Binder mutations at the interface with a FinO-like protein

The target is the fertility inhibition FinO-like protein from Cyanobacteriota.

Target sequence: MPTPGKLELTIKINEFPANVQTVENGWKQFDIDIGEQIVSVTLKPKVFKKLEQAQENYPMWVAAIAGQMGEKTEKGFVLKEPNVQTFEKKPKEPKEGAAPITSAAS

Starting binder sequence: GRYRFRADLVDKNGNVISTAPFIAEASPSPDGPNLRRYRLFLPIPKGIELTVTMDLDAYITLRELMREIARRLEEIFDKNITIYLFLEGSDDDQ

The two are predicted to dock like this:
């Protein structure tokens, strides 16, 4: 069996997390549902502020939340050492006219 | 390289409950020359994109790679689910 190196997960979200809780030291905890698993994320206040600023400053945004797969929980796992990078979501230039269907309205 | 995979999620009765195509991209690992980095771009419902990054032995075979990918996906989606992985295309580089 090959020896694996570091396992990192990056979860991109485009909506502000629901049900954010403030826990010890002002850290912010929320959950991300990735299907059959719930990923628990706990962020330092200044890291969480990046999400708040994206929500406030951009009409469309994406947050990349990256960390390592951490300890298992009843509903999934903890994201270990999470960090956040936010981006304004800008549409690419639309393609010049979708190719019309020659038999209909191409 | 780039690999186009399809993952079938199969319950314990042998029923395919979901099918998920995804891309895996290989690159040099920053953690050493004996490792190759694989990034798996997994579409998740509800507008979530999940990228799984793993460093594996640079000398593994394709079969070993596919086995490891399946194992990691089963770990991430920890349920009574078996993942069957199919290679549907690749743009191998050196």
């Amino acid at each position: 069996m090959p020896t694996p190196g570091k396992l990192e997960l990056t979860i991109k979200i485009n909506e502000f997390p629901a049900n954010v809780q403030t826990v010890e030291n002002g850290w912010k905890q929320f959950d991300i549902d990735i299907g059959e698993q719930i990923v628990s994320v706990t962020l330092k206040p200044k890291v969480f502020k990046k999400l708040e600023q994206a929500q406030e400053n951009y009409p469309m945004w994406v947050a990349a939340i990256a960390g390592q797969m951490g300890e298992k929980t009843e509903k999934g796992f903890v994201l270990k050492e999470p960090n956040v990078q936010t981006f304004e979501k800008k549409p690419k230039e639309p393609k010049e006219g979708a190719a019309p269907i020659t038999s209909a309205a191409s | 390289g780039r690999y186009r995979f399809r993952a079938d999620l199969v319950d314990k009765n042998g029923n395919v409950i979901s099918t998920a195509p995804f891309i895996a991209e290989a690159s040099p690992s920053p953690d050493g020359p004996n490792l190759r980095r694989y990034r798996l771009f997994l579409p998740i419902p509800k507008g979530i994109e999940l990228t799984v990054t793993m460093d594996l032995d640079a000398y593994i075979t394709l079969r070993e790679l596919m086995r490891e990918i399946a194992r990691r996906l089963e770990e991430i989606f920890d349920k009574n689910i078996t993942i069957y992985l199919f290679l549907e295309g690749s743009d191998d580089d050196q």

All structures and outcomes here are computed predictions, not laboratory measurements.

1. I76Y sharply decreases predicted affinity relative to the starting binder, our first template. In binder helix 1, I76 makes a backbone hydrogen bond to target Q37. With tyrosine the binder cannot be placed reliably, perhaps because the ring is too bulky for this site.

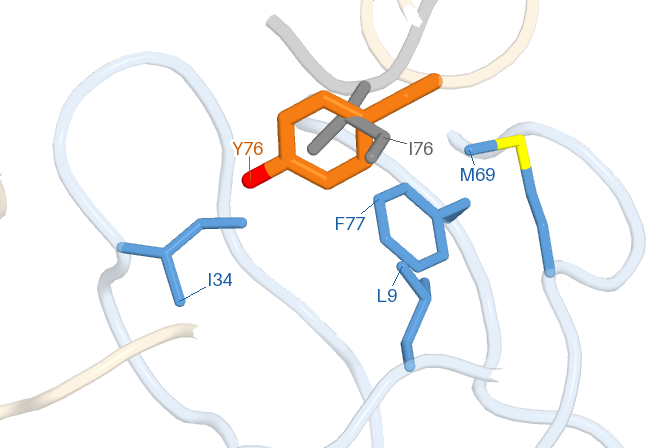
I76Y, with the old side chain in gray, the new one in orange, and target L9, I34, M69 and F77 in blue. The close-ups each come from a single predicted structure, whose polar contacts are dashed; the discussion ignores those that don't recur across predictions.

2. With T51I/T53Q, the modelled interface improves greatly. Both positions lie in binder strand 4 and keep their backbone pairing with target T10 and E8. I51 now rests against target K12, a contact binder E49 gives up, and Q53 adds a hydrogen bond to E8. Either mutation could be responsible, and both enter the template.

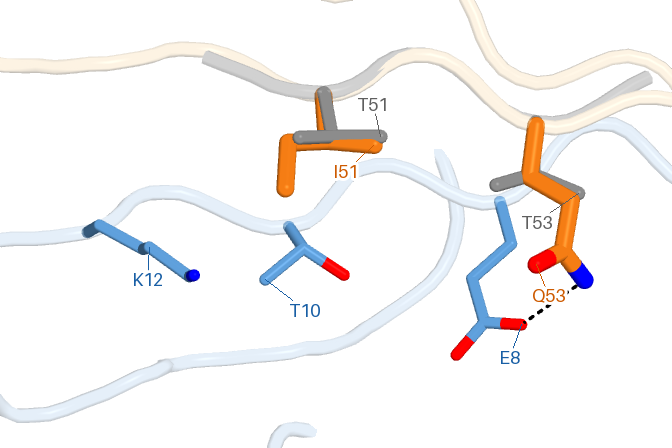
T51I/T53Q beside target E8, T10 and K12.

3. I51M is predicted to destabilize the complex severely. Backbone pairing survives, but side-chain packing shifts from target K12 to T10, and a new salt bridge between binder K46 and target D33 does not compensate. Isoleucine, both hydrophobic and beta-branched, probably suits this strand better than flexible methionine.

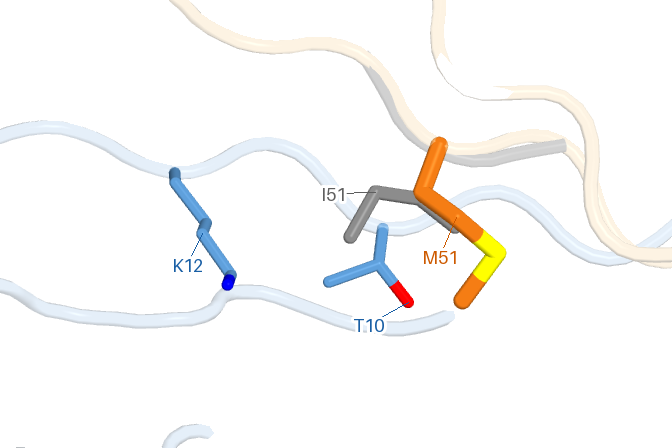
I51M with target T10 and K12.

4. For G47Q/I51H/R72W, the predicted effect is strongly negative. In the template, loop residue G47 grazes target K12 and N14, I51 lies against K12, and R72 in helix 1 meets target L7. The mutant has no dependable pose, so the loss cannot be traced to any one mutation.

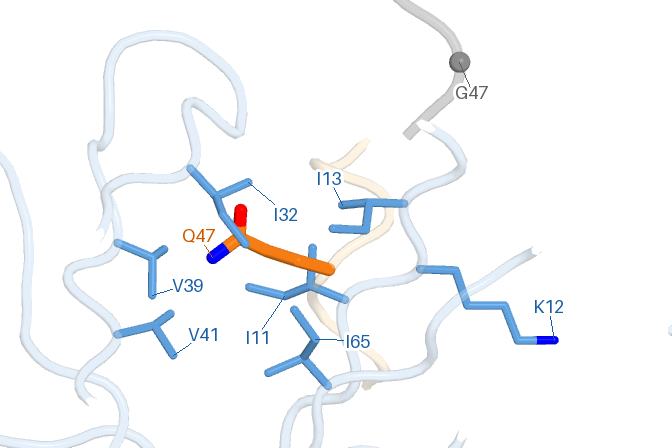
G47Q overlaid on the template's pose, near target I11, K12, I13 and I32.

5. The modelled interaction gets much weaker with L50E. The template's L50, in strand 4, makes a hydrophobic contact with target L9, while the mutant's placement is uncertain. Burying a charge against that leucine would likely be costly.

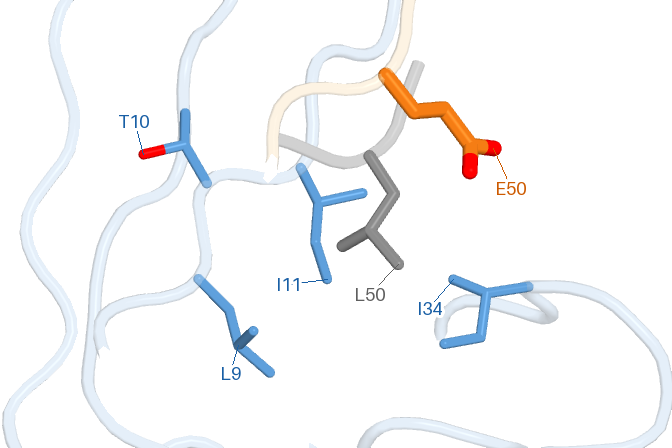
L50E overlaid on the template's pose, with target L9, T10, I11 and I34.

6. R72K leaves predicted affinity about the same. Lysine lies against target L7 as arginine does, suggesting that the aliphatic part of either side chain can serve. The template keeps R72.

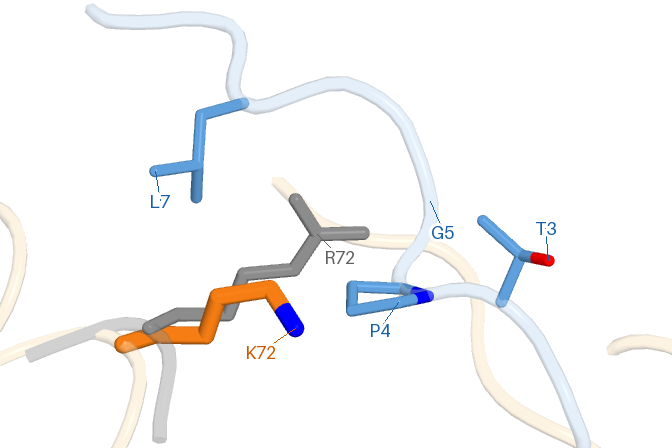
R72K near target T3, P4, G5 and L7.

7. With I51A/D57K/E68D, the modelled interface deteriorates markedly. A51 keeps its backbone bond to target T10 but no longer reaches K12, which binder E49 contacts instead. Binder positions 57 and 68 lose their faint contact with target T3. Shortening I51 is a plausible cause, though this mutant does not isolate it.

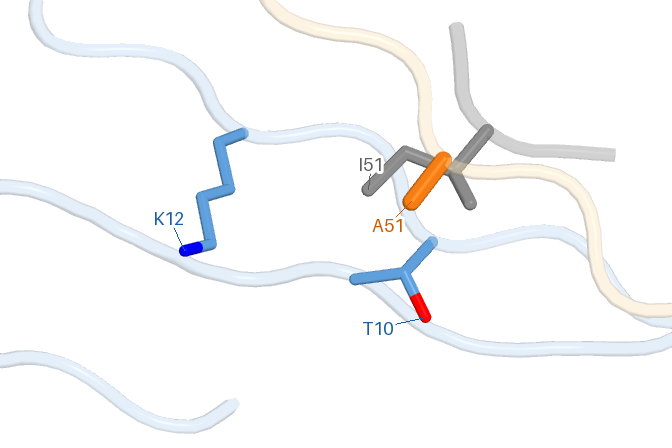
I51A with target T10 and K12.

8. S18R increases predicted affinity and joins the template. Serine, in binder strand 2, has no lasting contact with the target, whereas the longer arginine just reaches target loop residues I34 and G35. This may extend the edge of the interface, although such light contact explains the gain only partly.

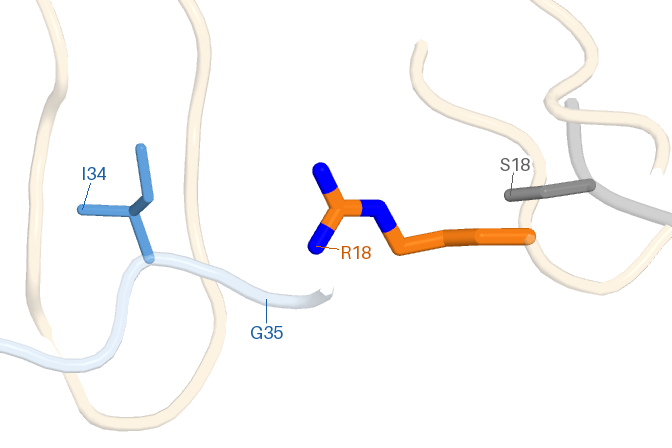
S18R beside target I34 and G35.

9. G47Q/D55N/L56W is predicted to destabilize the complex greatly. Binder G47 only brushes target K12 and N14, and D55 and L56 make no persistent contact. With no trustworthy pose for the mutant, contacts cannot explain the result. G47Q also appears in mutant 4, so the loop may need glycine's flexibility, but that mutation is never tested alone.

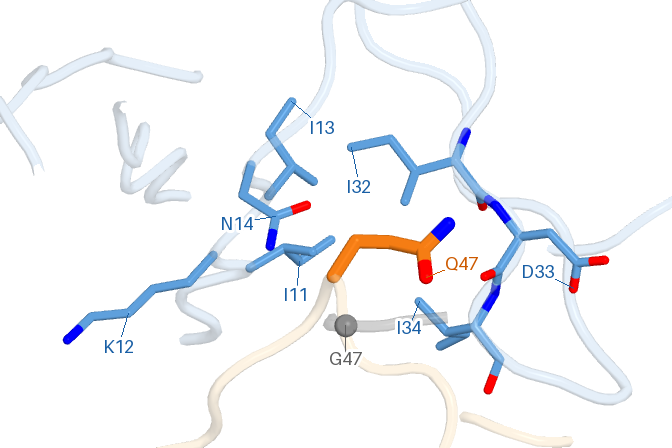
G47Q overlaid on the template's pose, near target K12, I13, N14 and I32.

10. Predicted affinity decreases steeply with I51E/F77H/D78Q. E51 retains backbone pairing but loses isoleucine's packing against target T10 and K12. Binder residue 77 shifts from target G35 to E36, Q78 settles against target M69 and K72, and binder I76 gains a backbone hydrogen bond to target Q37. The lost hydrophobic packing may outweigh these additions, though the mutations cannot be separated.

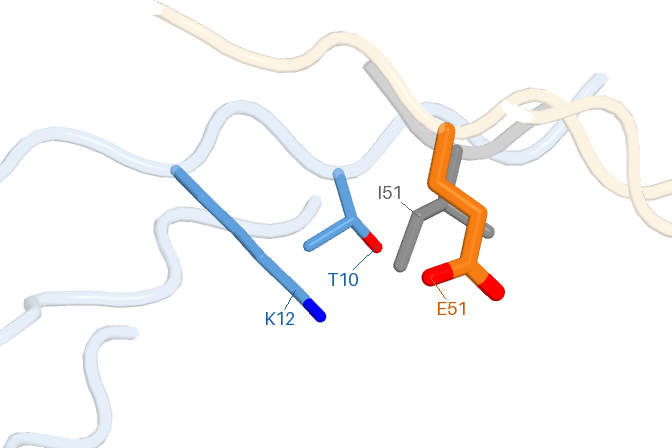
I51E with target T10 and K12.

11. L50V has a negative predicted effect. Valine contacts target I11 and I34 instead of L9, and binder V52 also loses L9, although binder E75 gains contact with target M69. Together with L50E, this suggests that covering L9 takes both a nonpolar side chain and leucine's reach.

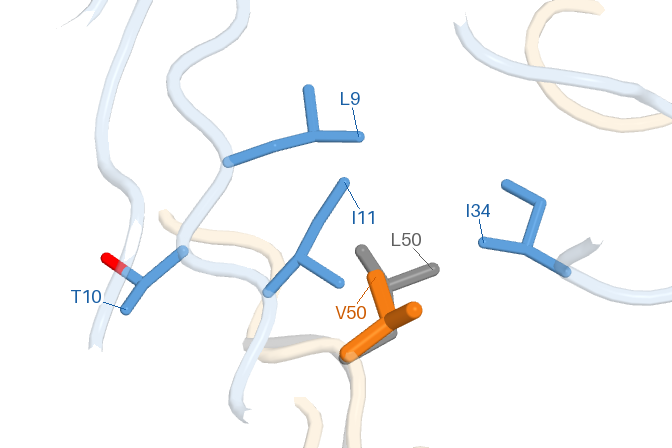
L50V among target L9, T10, I11 and I34.

12. I76K makes the modelled interaction far weaker. In the current template, I76 nestles against target L7 and F77, while the mutant cannot be positioned with confidence. Considering tyrosine as well, this hydrophobic patch appears to tolerate neither charge nor a large ring.

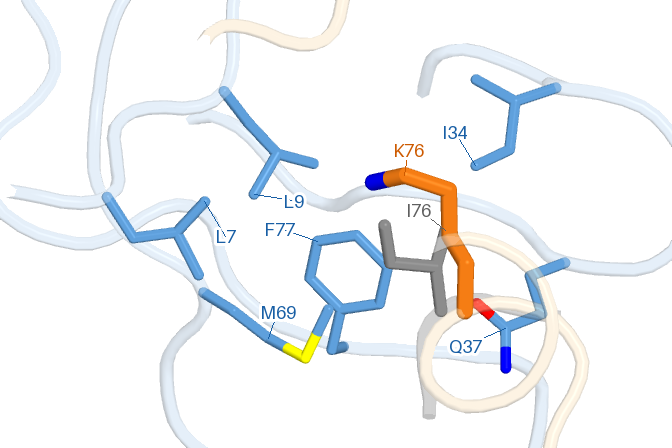
I76K with target L7, L9, I34, Q37, M69 and F77.

13. I44L/Q53T/D78G is predicted to stabilize the complex, and becomes the template. L44 in strand 3 preserves contact with target I34, the restored T53 keeps backbone pairing with target E8, and loop residue G78 still skims target Q37 but leaves K72. Elsewhere, binder R72 gains a hydrogen bond to the target G5 backbone, and binder E75 meets target M69. Helix 1 may be seated better, but no single mutation can be credited.

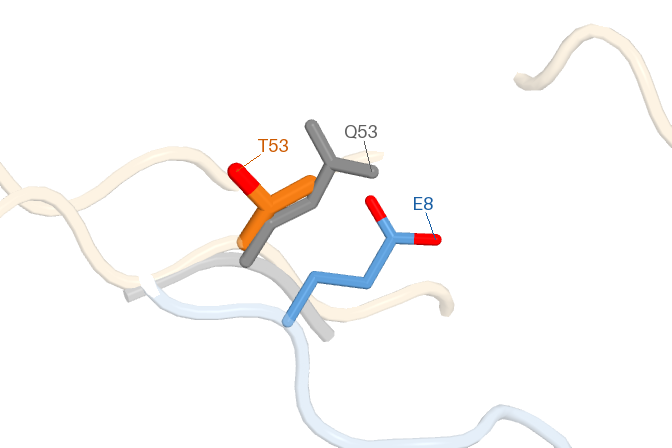
Q53T beside target E8.

14. The predicted effect of R72Q is neutral, and R72 stays. Glutamine maintains contact with target L7 but drops the hydrogen bond to G5, while binder I76 loses touch with target F77. As with lysine, arginine's particular head group seems dispensable.

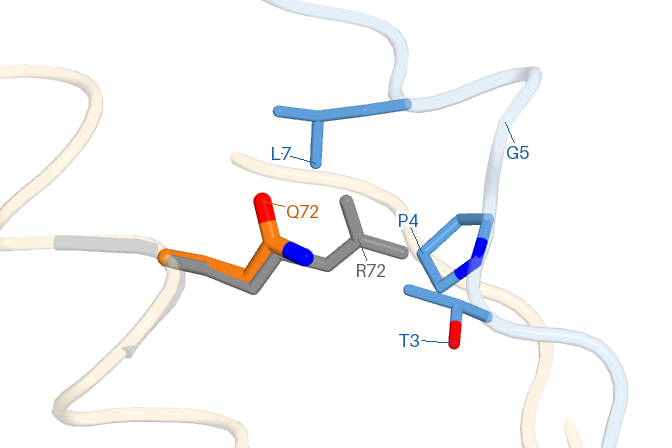
R72Q near target T3, P4, G5 and L7.

15. The modelled interface deteriorates with T53M/G78M. M53 adds packing against target K6 and E8, M78 contacts target E36, and binder I76 gains a backbone hydrogen bond to target Q37. However, binder R37 now sits near the like-charged target K6, and binder R72 loses its bond to target G5. Repulsion may contribute, but either mutation could be the cause.

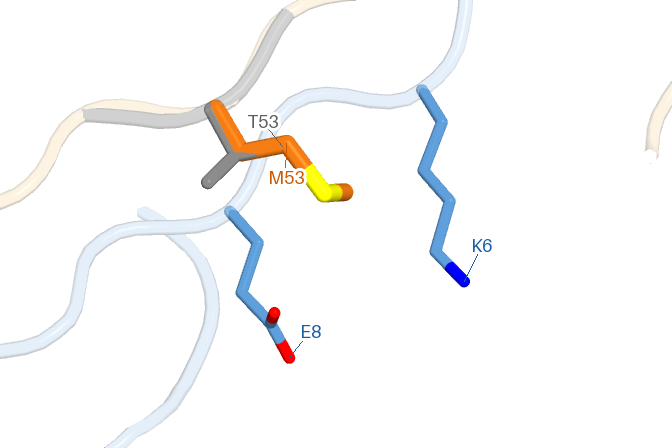
T53M with target K6 and E8.

16. With L56M, the modelled interaction is essentially unchanged. Leucine in strand 4 only grazes target T3, and methionine makes no lasting contact, as might be expected of a peripheral position. The template retains L56.

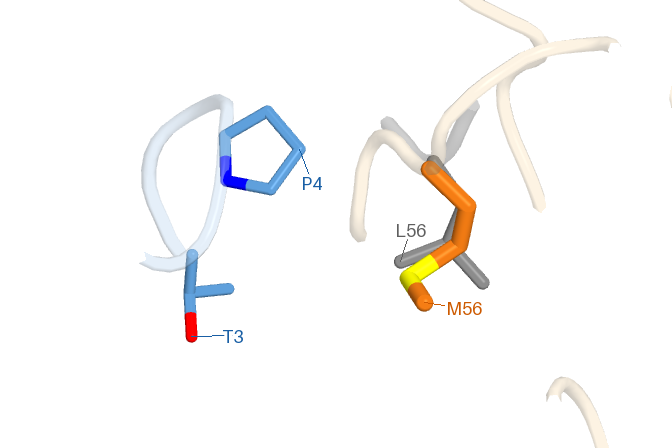
L56M near target T3 and P4.

17. D57E makes no appreciable difference to predicted affinity and is not kept. Unlike aspartate, the longer glutamate reaches from strand 4 to target P2 and T3, hydrogen bonding to the latter. Contacts with a possibly mobile chain end may be worth little.

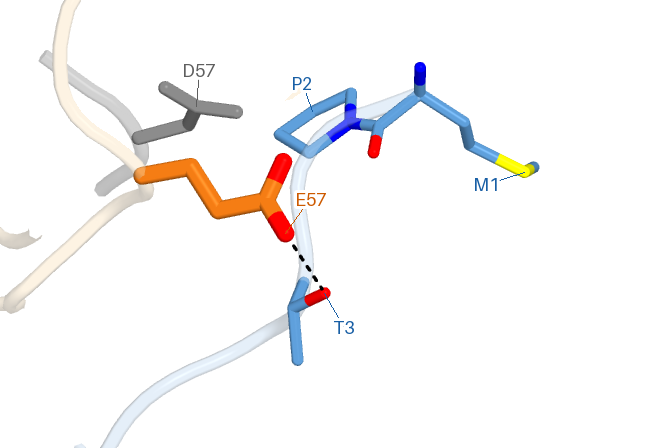
D57E beside target M1, P2 and T3.

18. Predicted affinity decreases with I17F/L35Y/E75W. W75 keeps glutamate's contacts with target M69 and K72 and adds T3 and L7, while binder I51 gains packing against target T10. Against this, binder position 17 loses target E36, position 35 loses its light touch on target P4, and R72 loses its bond to target G5. The larger rings may disturb the fit, though their separate effects are unknown.

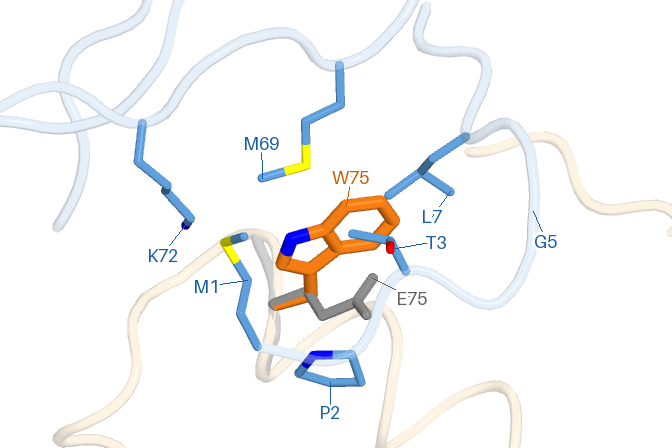
E75W with the template laid onto the mutant's pose, near target T3, L7, M69 and K72.

The best design overall is mutant 13, which differs from the start by S18R/I44L/T51I/D78G. Its interface is modelled with confidence, and its predicted affinity is far higher than the starting binder's.

Final binder sequence: GRYRFRADLVDKNGNVIRTAPFIAEASPSPDGPNLRRYRLFLPLPKGIELIVTMDLDAYITLRELMREIARRLEEIFGKNITIYLFLEGSDDDQ

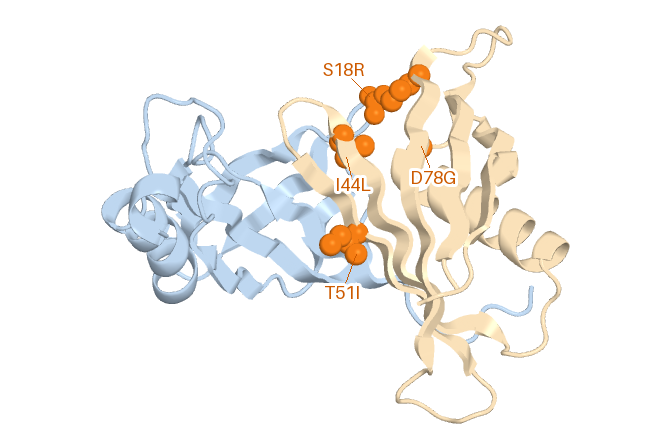
The whole final complex, with the target in pale blue, the binder in pale orange and side chains that differ from the start as orange spheres.

The predictions favor a binder strand whose positions 49, 51 and 53 pair with the backbone of target K12, T10 and E8, supported by closely fitting aliphatic side chains. They prefer isoleucine at 51 against target K12, leucine at 50 alongside V52 over target L9, and isoleucine at 76 against target L7, L9 and F77. Near target I34, they favor arginine at 18, while L44 and G78 are supported only in combination with T53. Binder position 72 accepts arginine, lysine or glutamine, all of which reach target L7.

The predictions argue against glutamate or valine at 50, methionine at 51, and lysine or tyrosine at 76. Small or polar residues at 51 and replacement of G47 are also suspect, though seen only alongside other mutations. Extra contact with the target's N-terminus brings no evident predicted gain.